# Notebook: a helical minibinder on a haloarchaeal deoxycytidine deaminase

The site centered on an arginine: long, positively charged, and set in a helix beside serine, threonine and leucine. Around it lay strands rich in hydrophobic residues and loops carrying acidic ones. The target was deoxycytidine deaminase from Halobacteria, and the binder was a 66-residue minibinder. Everything here, structures and outcomes alike, was computed; nothing was measured in an assay.

Target sequence: MSLTTATVALQNVFQSGASVADHLRPHDDESLADDQIQPNGVDLTVDAVFEPVEPGRIDTDGKRVGERRRVDPDPDEDGELLYWLEPGGYVVRYGEVITVPADHVGFVLPRSTLLRNGCTLETAVWDAGYEGRGEGLLQVHHPIEIRPGARVGQFLLSSADHDGGYTGEYQGEHTGDGRDGE

Starting binder sequence: GVSAEERAELMRILQELLRQLNRLMFDYFMEREDIDADDAMAELRKTPEYQALLRRINATINAIFS

Co-folded model of the target and the binder:
């Protein structure tokens, strides 16, 4: 049992966006756009949208994800592609490849503008060692238009030592303590 | 470190704290419709409520990797 919850120092728990950016890359470009890099995270873009079309199943000892289909964007008045999403649940595949380093936890939070438009992106916790293209549950409660490539969420990283007493197991190094990082 | 069962419970707690954070953001943005959403987020980050929730999130993360 940890006894540290009442003693945590008042500091930002999330790493700077510049630091987070070292752990993301666009899946089909050379670098992130500058406006994706924010003070405490990196904005994630929409690469694909999926709609479930078959029921999934959760048993006490097994599971199956139901089939889904890609939602195609439609041209707007100017011929530019646009996702027109009616209320419902969707899966968004992000345009970025995400790596969560050792001793870190990653998070995805919805962009504020998405929330103000009656939608949300389910938060996720991403374990240390994860590498891949992320997906998120987009809950649409009011019709919304989303451009392919638009920023819809923010990826954040936090580490066990960012908030105060750095180097747990190594703090006693000069004394020869050798205590492991608890 | 923590056992596999302890880690699973801590991850569940972390998920719940993130849902609380998402709700805090939603409520604040609806209350502060008078300013741009990005500016509202910047102001929310300065509030005691946001910072208290971040402290709880941080404590949970530290416990996972203890």
């Amino acid at each position: 049992m940890s006894l540290t919850t009442a003693t945590v120092a008042l500091q930002n728990v999330f790493q700077s966006g510049a630091s987070v950016a070292d752990h993301l890359r666009p899946h089909d470009d050379e670098s992130l756009a500058d406006d994706q890099i924010q003070p405490n995270g990196v904005d994630l873009t929409v690469d694909a949208v999926f709609e479930p079309v078959e029921p999934g199943r959760i048993d006490t000892d097994g599971k199956r994800v139901g089939e889904r289909r890609r939602v195609d964007p439609d041209p707007d008045e100017d011929g530019e592609l646009l996702y027109w999403l009616e209320p419902g649940g969707y899966v968004v595949r992000y345009g970025e490849v995400i790596t969560v380093p050792a001793d870190h936890v990653g998070f995805v939070l919805p962009r504020s503008t998405l929330l103000r438009n009656g939608c949300t992106l389910e938060t996720a916790v991403w374990d240390a060692g994860y590498e891949g293209r992320g997906e998120g549950l987009l809950q649409v409660h009011h019709p919304i238009e989303i451009r392919p490539g638009a920023r819809v969420g923010q990826f954040l990283l936090s580490s066990a030592d960012h908030d105060g007493g750095y180097t747990g197991e190594y703090q006693g190094e000069h004394t020869g303590d050798g205590r492991d990082g608890e | 470190g923590v056992s596999a069962e302890e880690r699973a419970e801590l991850m569940r707690i972390l998920q719940e704290l993130l849902r609380q954070l998402n709700r805090l953001m939603f409520d604040y943005f609806m209350e502060r419709e008078d300013i741009d959403a990005d500016d509202a987020m910047a102001e929310l980050r300065k509030t005691p409520e946001y910072q208290a929730l971040l402290r709880r999130i941080n404590a949970t993360i530290n416990a996972i990797f203890s």

The arginine was the target's R116. In the starting model, binder residues F29 and I35 both hydrogen-bonded to it through their backbones. Binder helix 1 supplied most of the interface: M11, L14, L18, L21, M25 and F26 lay on hydrophobic target residues, while R7 and R19 formed salt bridges with the target's D127 and E122. Helix 3 added L54, N58, I61 and F65. Each candidate was compared with the parent sequence, meaning the best design up to that point.

## M to Q at position 30, with R to E at position 45

The first candidate changed M to Q at position 30 in helix 1 and R to E at position 45 in helix 2. It was superior to the starting design by the score and became the parent sequence. M30 had made no steady target contact; Q30's side chain hydrogen-bonded to the backbone of the target's L115, which a methionine cannot do. R45 had only grazed the target's P39 and N40, and E45 touched nothing. The pose also shifted, losing R19's salt bridge with E122, so the gain could not be assigned to either replacement.

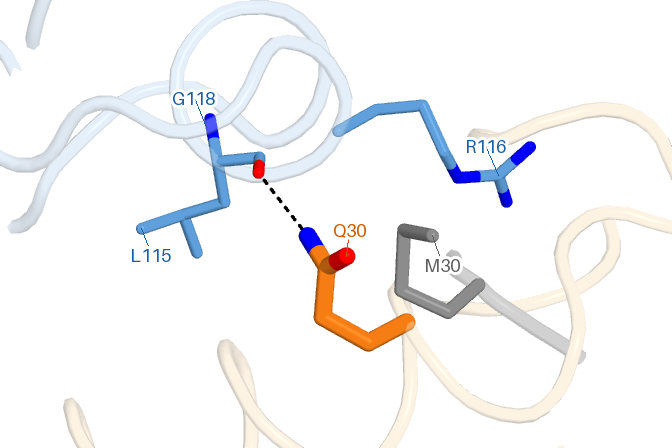
M30Q, with the old side chain in gray, the new one in orange, and target residues L115, R116 and G118 in blue. In every panel, a dashed line is a polar contact in that particular model; a bond that most other predictions lack is treated as absent in the text.

## Q to T at position 15, with L to M at position 54

This candidate combined Q to T at position 15 in helix 1 with L to M at position 54 in helix 3. It scored level with the parent sequence, which was kept. Q15's side chain had hydrogen-bonded to the backbone of the target's T123 and V125; the shorter T15 merely grazed both. M54 still covered the target's F14, trading L10 for V13. R19's salt bridge with E122 returned, which may have offset the loss at position 15.

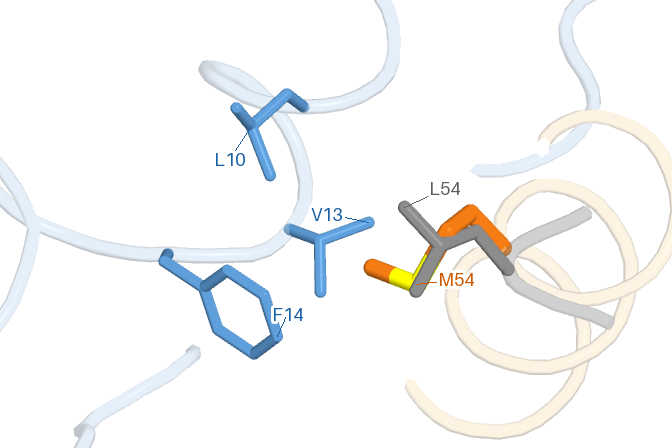
L54M beside target residues L10, V13 and F14.

## F to L at position 26, with F to V at position 65

Here two phenylalanines were replaced: F to L at position 26 in helix 1 and F to V at position 65 in helix 3. The candidate scored below the parent sequence and was dropped. F26 had covered the target's L115 and G118, and F65 had sat against D103, H104, V105, S159 and A160. The candidate's predicted placement was too uncertain to read new contacts from. Both replacements removed aromatic bulk, a plausible cause, but the two effects could not be separated.

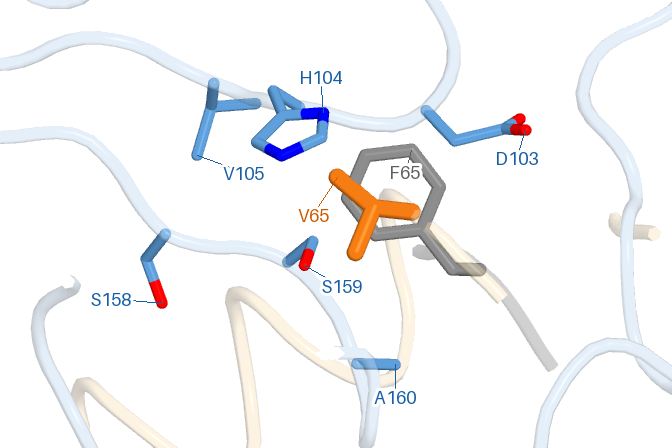
F65V, laid onto the earlier design's pose, near target residues D103, H104, V105, S158, S159 and A160.

## F to M at position 29

A single replacement followed, F to M at position 29, near the end of helix 1. It was predicted to stabilize the complex and gave the new parent sequence. F29 had lain against the target's S112 and L115; M29 kept both, added R116, and retained the backbone hydrogen bond to R116. The binder's A37 also came to rest on S112 and R116. A flexible, non-aromatic side chain probably suited this mixed surface better than a rigid ring.

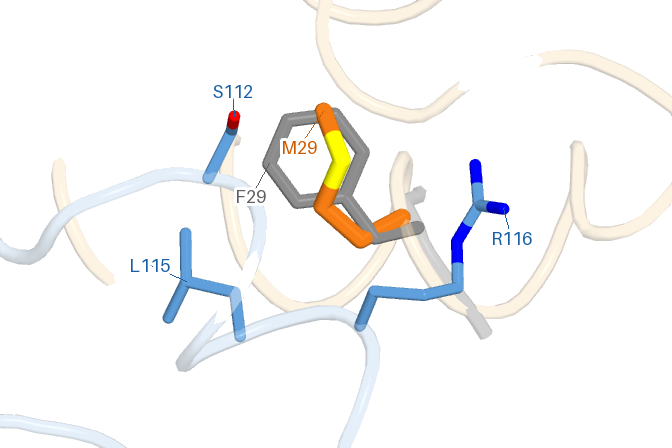
F29M against target residues S112, L115 and R116.

## M to Y at position 29, with F to W at position 65

The next candidate placed larger aromatics at two positions: M to Y at position 29 and F to W at position 65. It was computed to be strongly unfavorable, and the parent sequence stood. Y29 still touched the target's S112, L115 and R116 but lost the backbone hydrogen bond to R116. Nearby, Q30 lost its bond to L115's backbone and D38 its bond to S112. W65 kept all of F65's contacts, so the visible damage lay around position 29, perhaps because the bulkier ring crowded it. Tryptophan's own effect remained unknown.

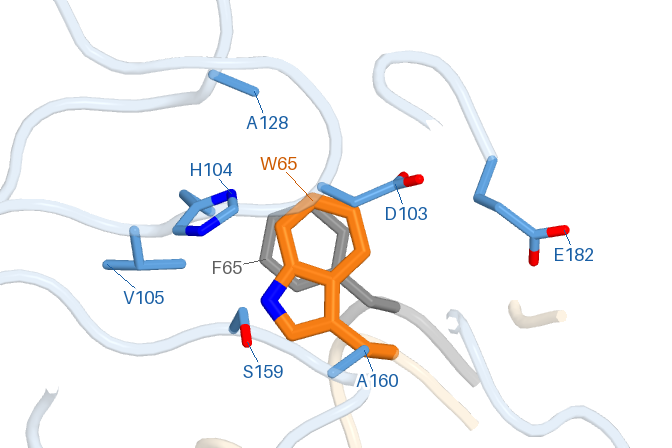
F65W among target residues D103, H104, V105, A128, S159, A160 and E182.

## E to T at position 33

This candidate changed E to T at position 33, in the loop after helix 1. It scored above the parent sequence and replaced it. Both side chains only brushed the target's R116, so the contacts did not explain the gain. Simple charge pairing would have argued for keeping glutamate near an arginine, which made the result more puzzling still.

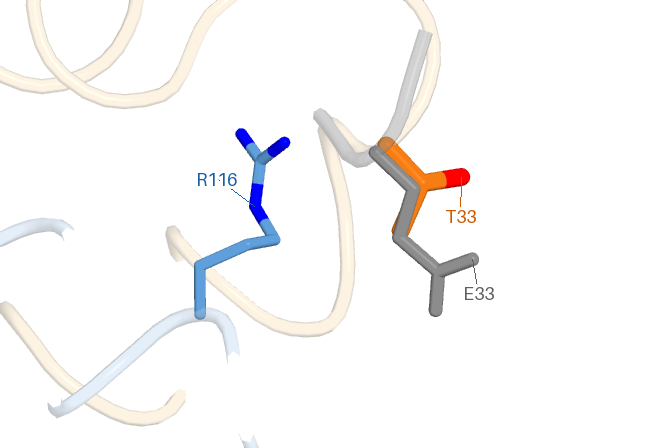
E33T near target residue R116.

## L to I at position 18, with N to I at position 22

Two helix 1 positions changed together: L to I at position 18 and N to I at position 22. The pair was superior by the score and was carried forward. N22 had touched the target's P110 and hydrogen-bonded to T120 and to the backbone of L121. I22 gave up those bonds and lay on L109 and P110 instead. I18 kept F107 but lost V125. A likely reason is that a hydrophobic side chain at position 22 matched its greasy neighbors better than an amide, though the replacements were never tested apart.

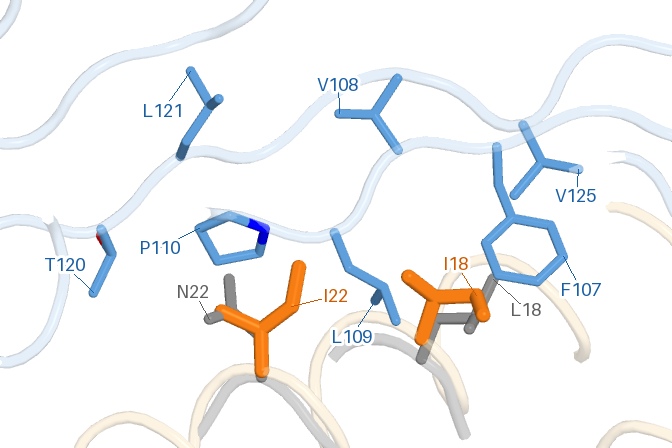
N22I and L18I facing target residues F107, V108, L109, P110, T120, L121 and V125.

## R to E at position 55

This candidate reversed a charge, R to E at position 55 in helix 3. It made no real difference to the score, and the parent sequence stayed. Neither R55 nor E55 held a steady contact with the target, which fits the flat result: a charge that meets no partner has little to gain or lose.

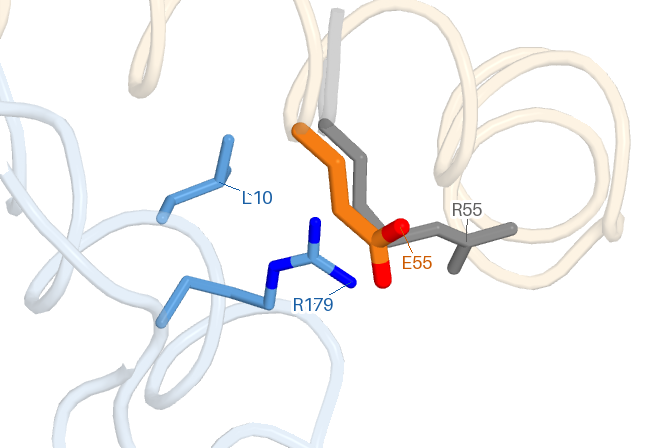
R55E, with target residues L10 and R179 drawn.

## A to P at position 37

At position 37 in helix 2, A was changed to P. The candidate was predicted to be about as stable as the parent sequence, which was retained. A37 had rested on the target's S112 and R116; P37 kept both and added T113. Elsewhere, the binder's N58 lost its hydrogen bond to the target's D161. The small gain in surface and the lost bond may have balanced.

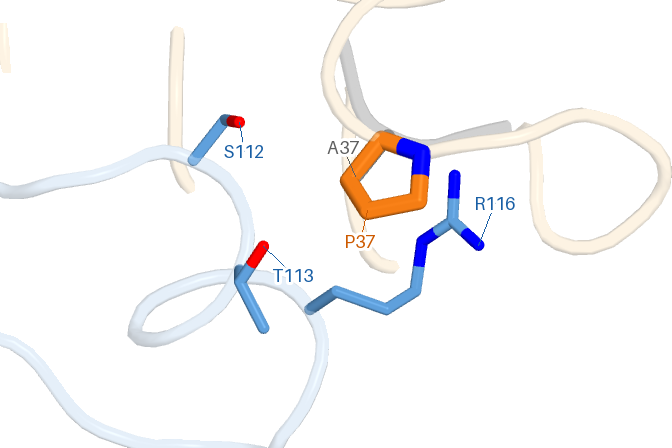
A37P beside target residues S112, T113 and R116.

## M to F at position 29, with Q to M at position 30

This candidate returned two neighbors to their starting residues: M to F at position 29 and Q to M at position 30. It scored far below the parent sequence and was rejected. F29 lost both its packing on the target's R116 and the backbone hydrogen bond there. M30 lost the side-chain bond to L115's backbone and only grazed L115 and R116. F26 also let go of G118, C119 and T120. The loss of polar contacts probably contributed, but the share of each replacement was unclear.

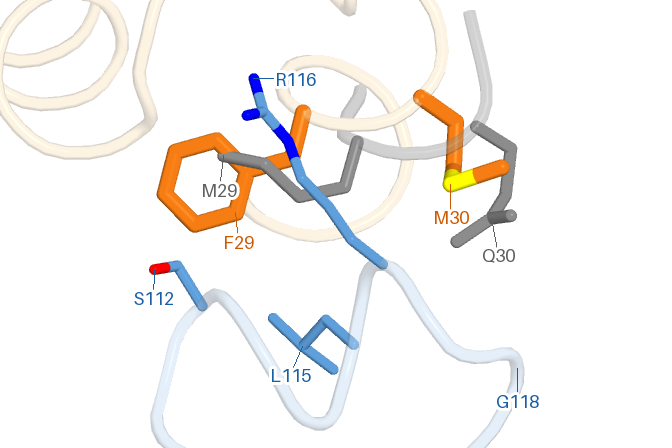
M29F and Q30M near target residues S112, L115, R116 and G118.

## F to L at position 26

Now F to L at position 26 was tried alone. It was predicted to destabilize the complex badly, and the parent sequence remained. F26 had spanned the target's L115, G118, C119, T120 and H141; L26 reached only L115. Hydrogen bonds from N58 and N62 to D161 disappeared as well, while Q30 gained one to R116's backbone. With no second replacement to blame, the likeliest cause was the loss of a broad aromatic side chain that leucine was too small to replace.

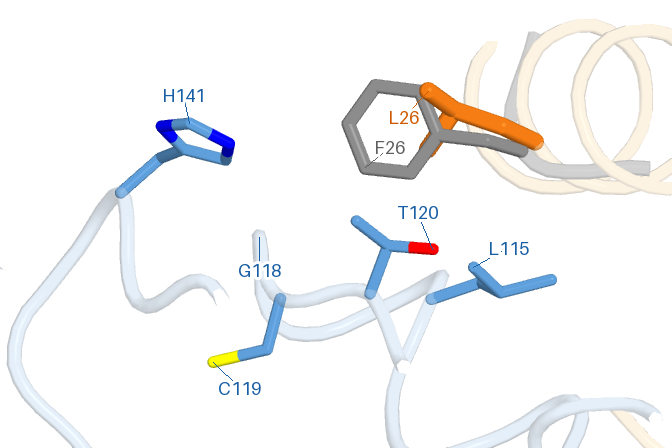
F26L among target residues L115, G118, C119, T120 and H141.

## A to P at position 37, with L to V at position 54

Proline returned at position 37, now paired with L to V at position 54. The score barely moved, and the parent sequence was kept. P37 again touched the target's S112, T113 and R116, and N58 again lost its bond to D161. L54 had covered the target's L10 and F14; the smaller V54 only skimmed L10 and V13. Despite that reduced contact, the prediction showed no clear penalty, suggesting that position 54 sat at a forgiving edge.

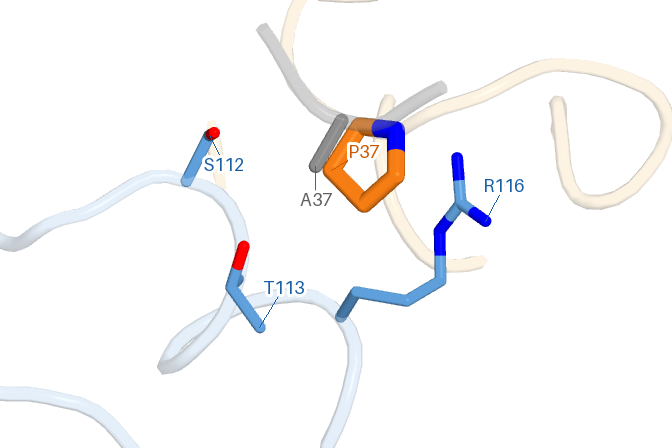
A37P with target residues S112, T113 and R116.

## I to V at position 61, with N to D at position 62

Two adjacent helix 3 residues changed: I to V at position 61 and N to D at position 62. Again the candidate matched the parent sequence, which was not replaced. V61 kept I61's contacts with the target's V105 and S159 and added S158. N62 had hydrogen-bonded to D161, including its backbone; D62 only grazed S159, A160 and D161. Placing one acid near another would be expected to cost something, yet no cost appeared, and the contacts did not show why.

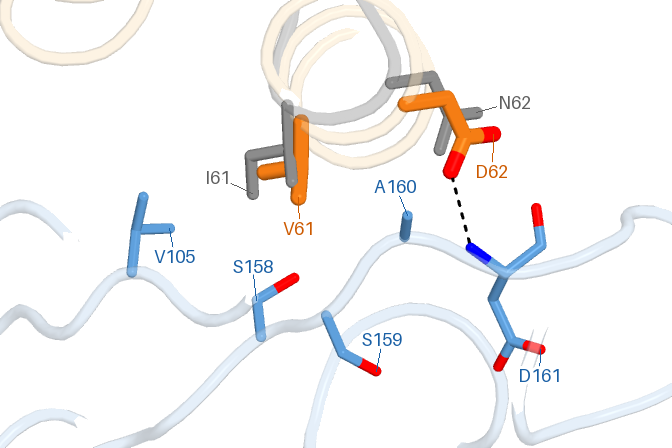
I61V and N62D near target residues V105, S158, S159, A160 and D161.

## D to E at position 36

This loop replacement, D to E at position 36, kept the negative charge and lengthened the side chain. It was neither favorable nor unfavorable by the score, so the parent sequence stood. Both residues barely reached the target's R116, and so slight a contact offered little for the extra length to improve.

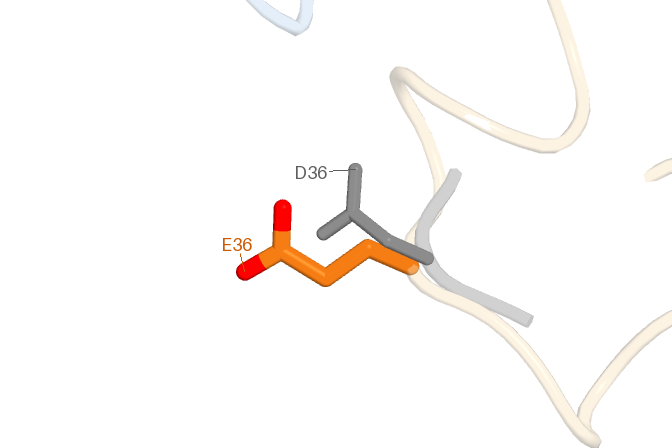
D36E, with no target residue close enough to be drawn.

## Q to W at position 15, with M to F at position 29

The last candidate paired Q to W at position 15 with M to F at position 29. It was computed to be far inferior to the parent sequence. W15 kept the target's V125 but lost A124 and the side-chain hydrogen bonds to the backbone of T123 and V125. F29 kept its backbone bond to R116 but no longer lay against that residue. The pose shifted too. Threonine had lost the same bonds at position 15 without a clear penalty, so aromatic bulk was the likelier problem, at either position or both.

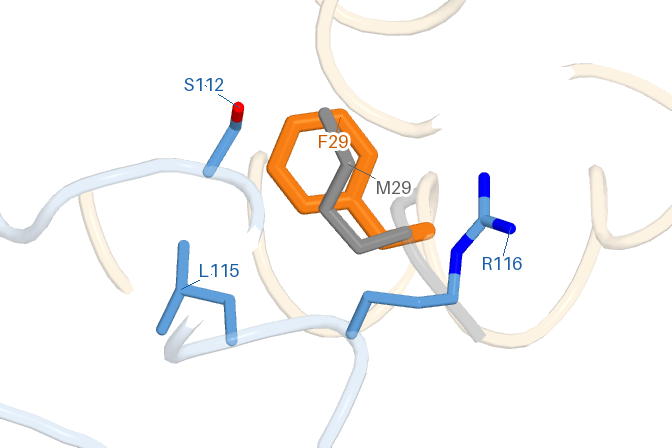
M29F against target residues S112, L115 and R116.

## The best design

The overall best was the parent sequence set by the position 18 and 22 replacements. It carried six changes from the start, L18I, N22I, F29M, M30Q, E33T and R45E, and its predicted score was far superior to the starting design's.

Final binder sequence: GVSAEERAELMRILQELIRQLIRLMFDYMQERTDIDADDAMAELEKTPEYQALLRRINATINAIFS

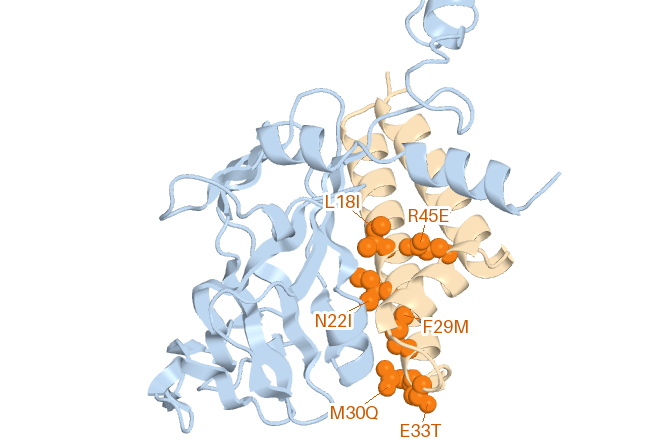
The whole final complex, with the target in pale blue, the binder in pale orange, and the side chains that differ from the start as orange spheres.

## What this target wants from a binder

The predictions favored a helix 1 with a hydrophobic face. In the final model M11, L14, I18, L21, I22 and M25 covered the target's strands and L115; most of these were never varied, and isoleucine at 18 and 22 was supported only as a pair. Position 26 had the clearest demand: a phenylalanine, since leucine alone was heavily penalized.

Around the target's R116, methionine was favored at position 29. It beat phenylalanine directly, and aromatics did badly there in every later pairing. Glutamine at position 30 looked useful for its bond to L115's backbone, though it was always tested in company. Threonine was preferred to glutamate at position 33 for no visible reason.

Position 65 probably wants its phenylalanine, but valine and tryptophan were each tried only beside another replacement. R7 and R19 offered positive charge to the target's D127 and E122, untested by replacement.

Positions 36, 37, 54, 55, 61 and 62 tolerated the changes tried, so they seem poor places to seek large gains. The predictions advise against shrinking F26, putting a ring at position 29, and, more tentatively, placing a tryptophan at position 15.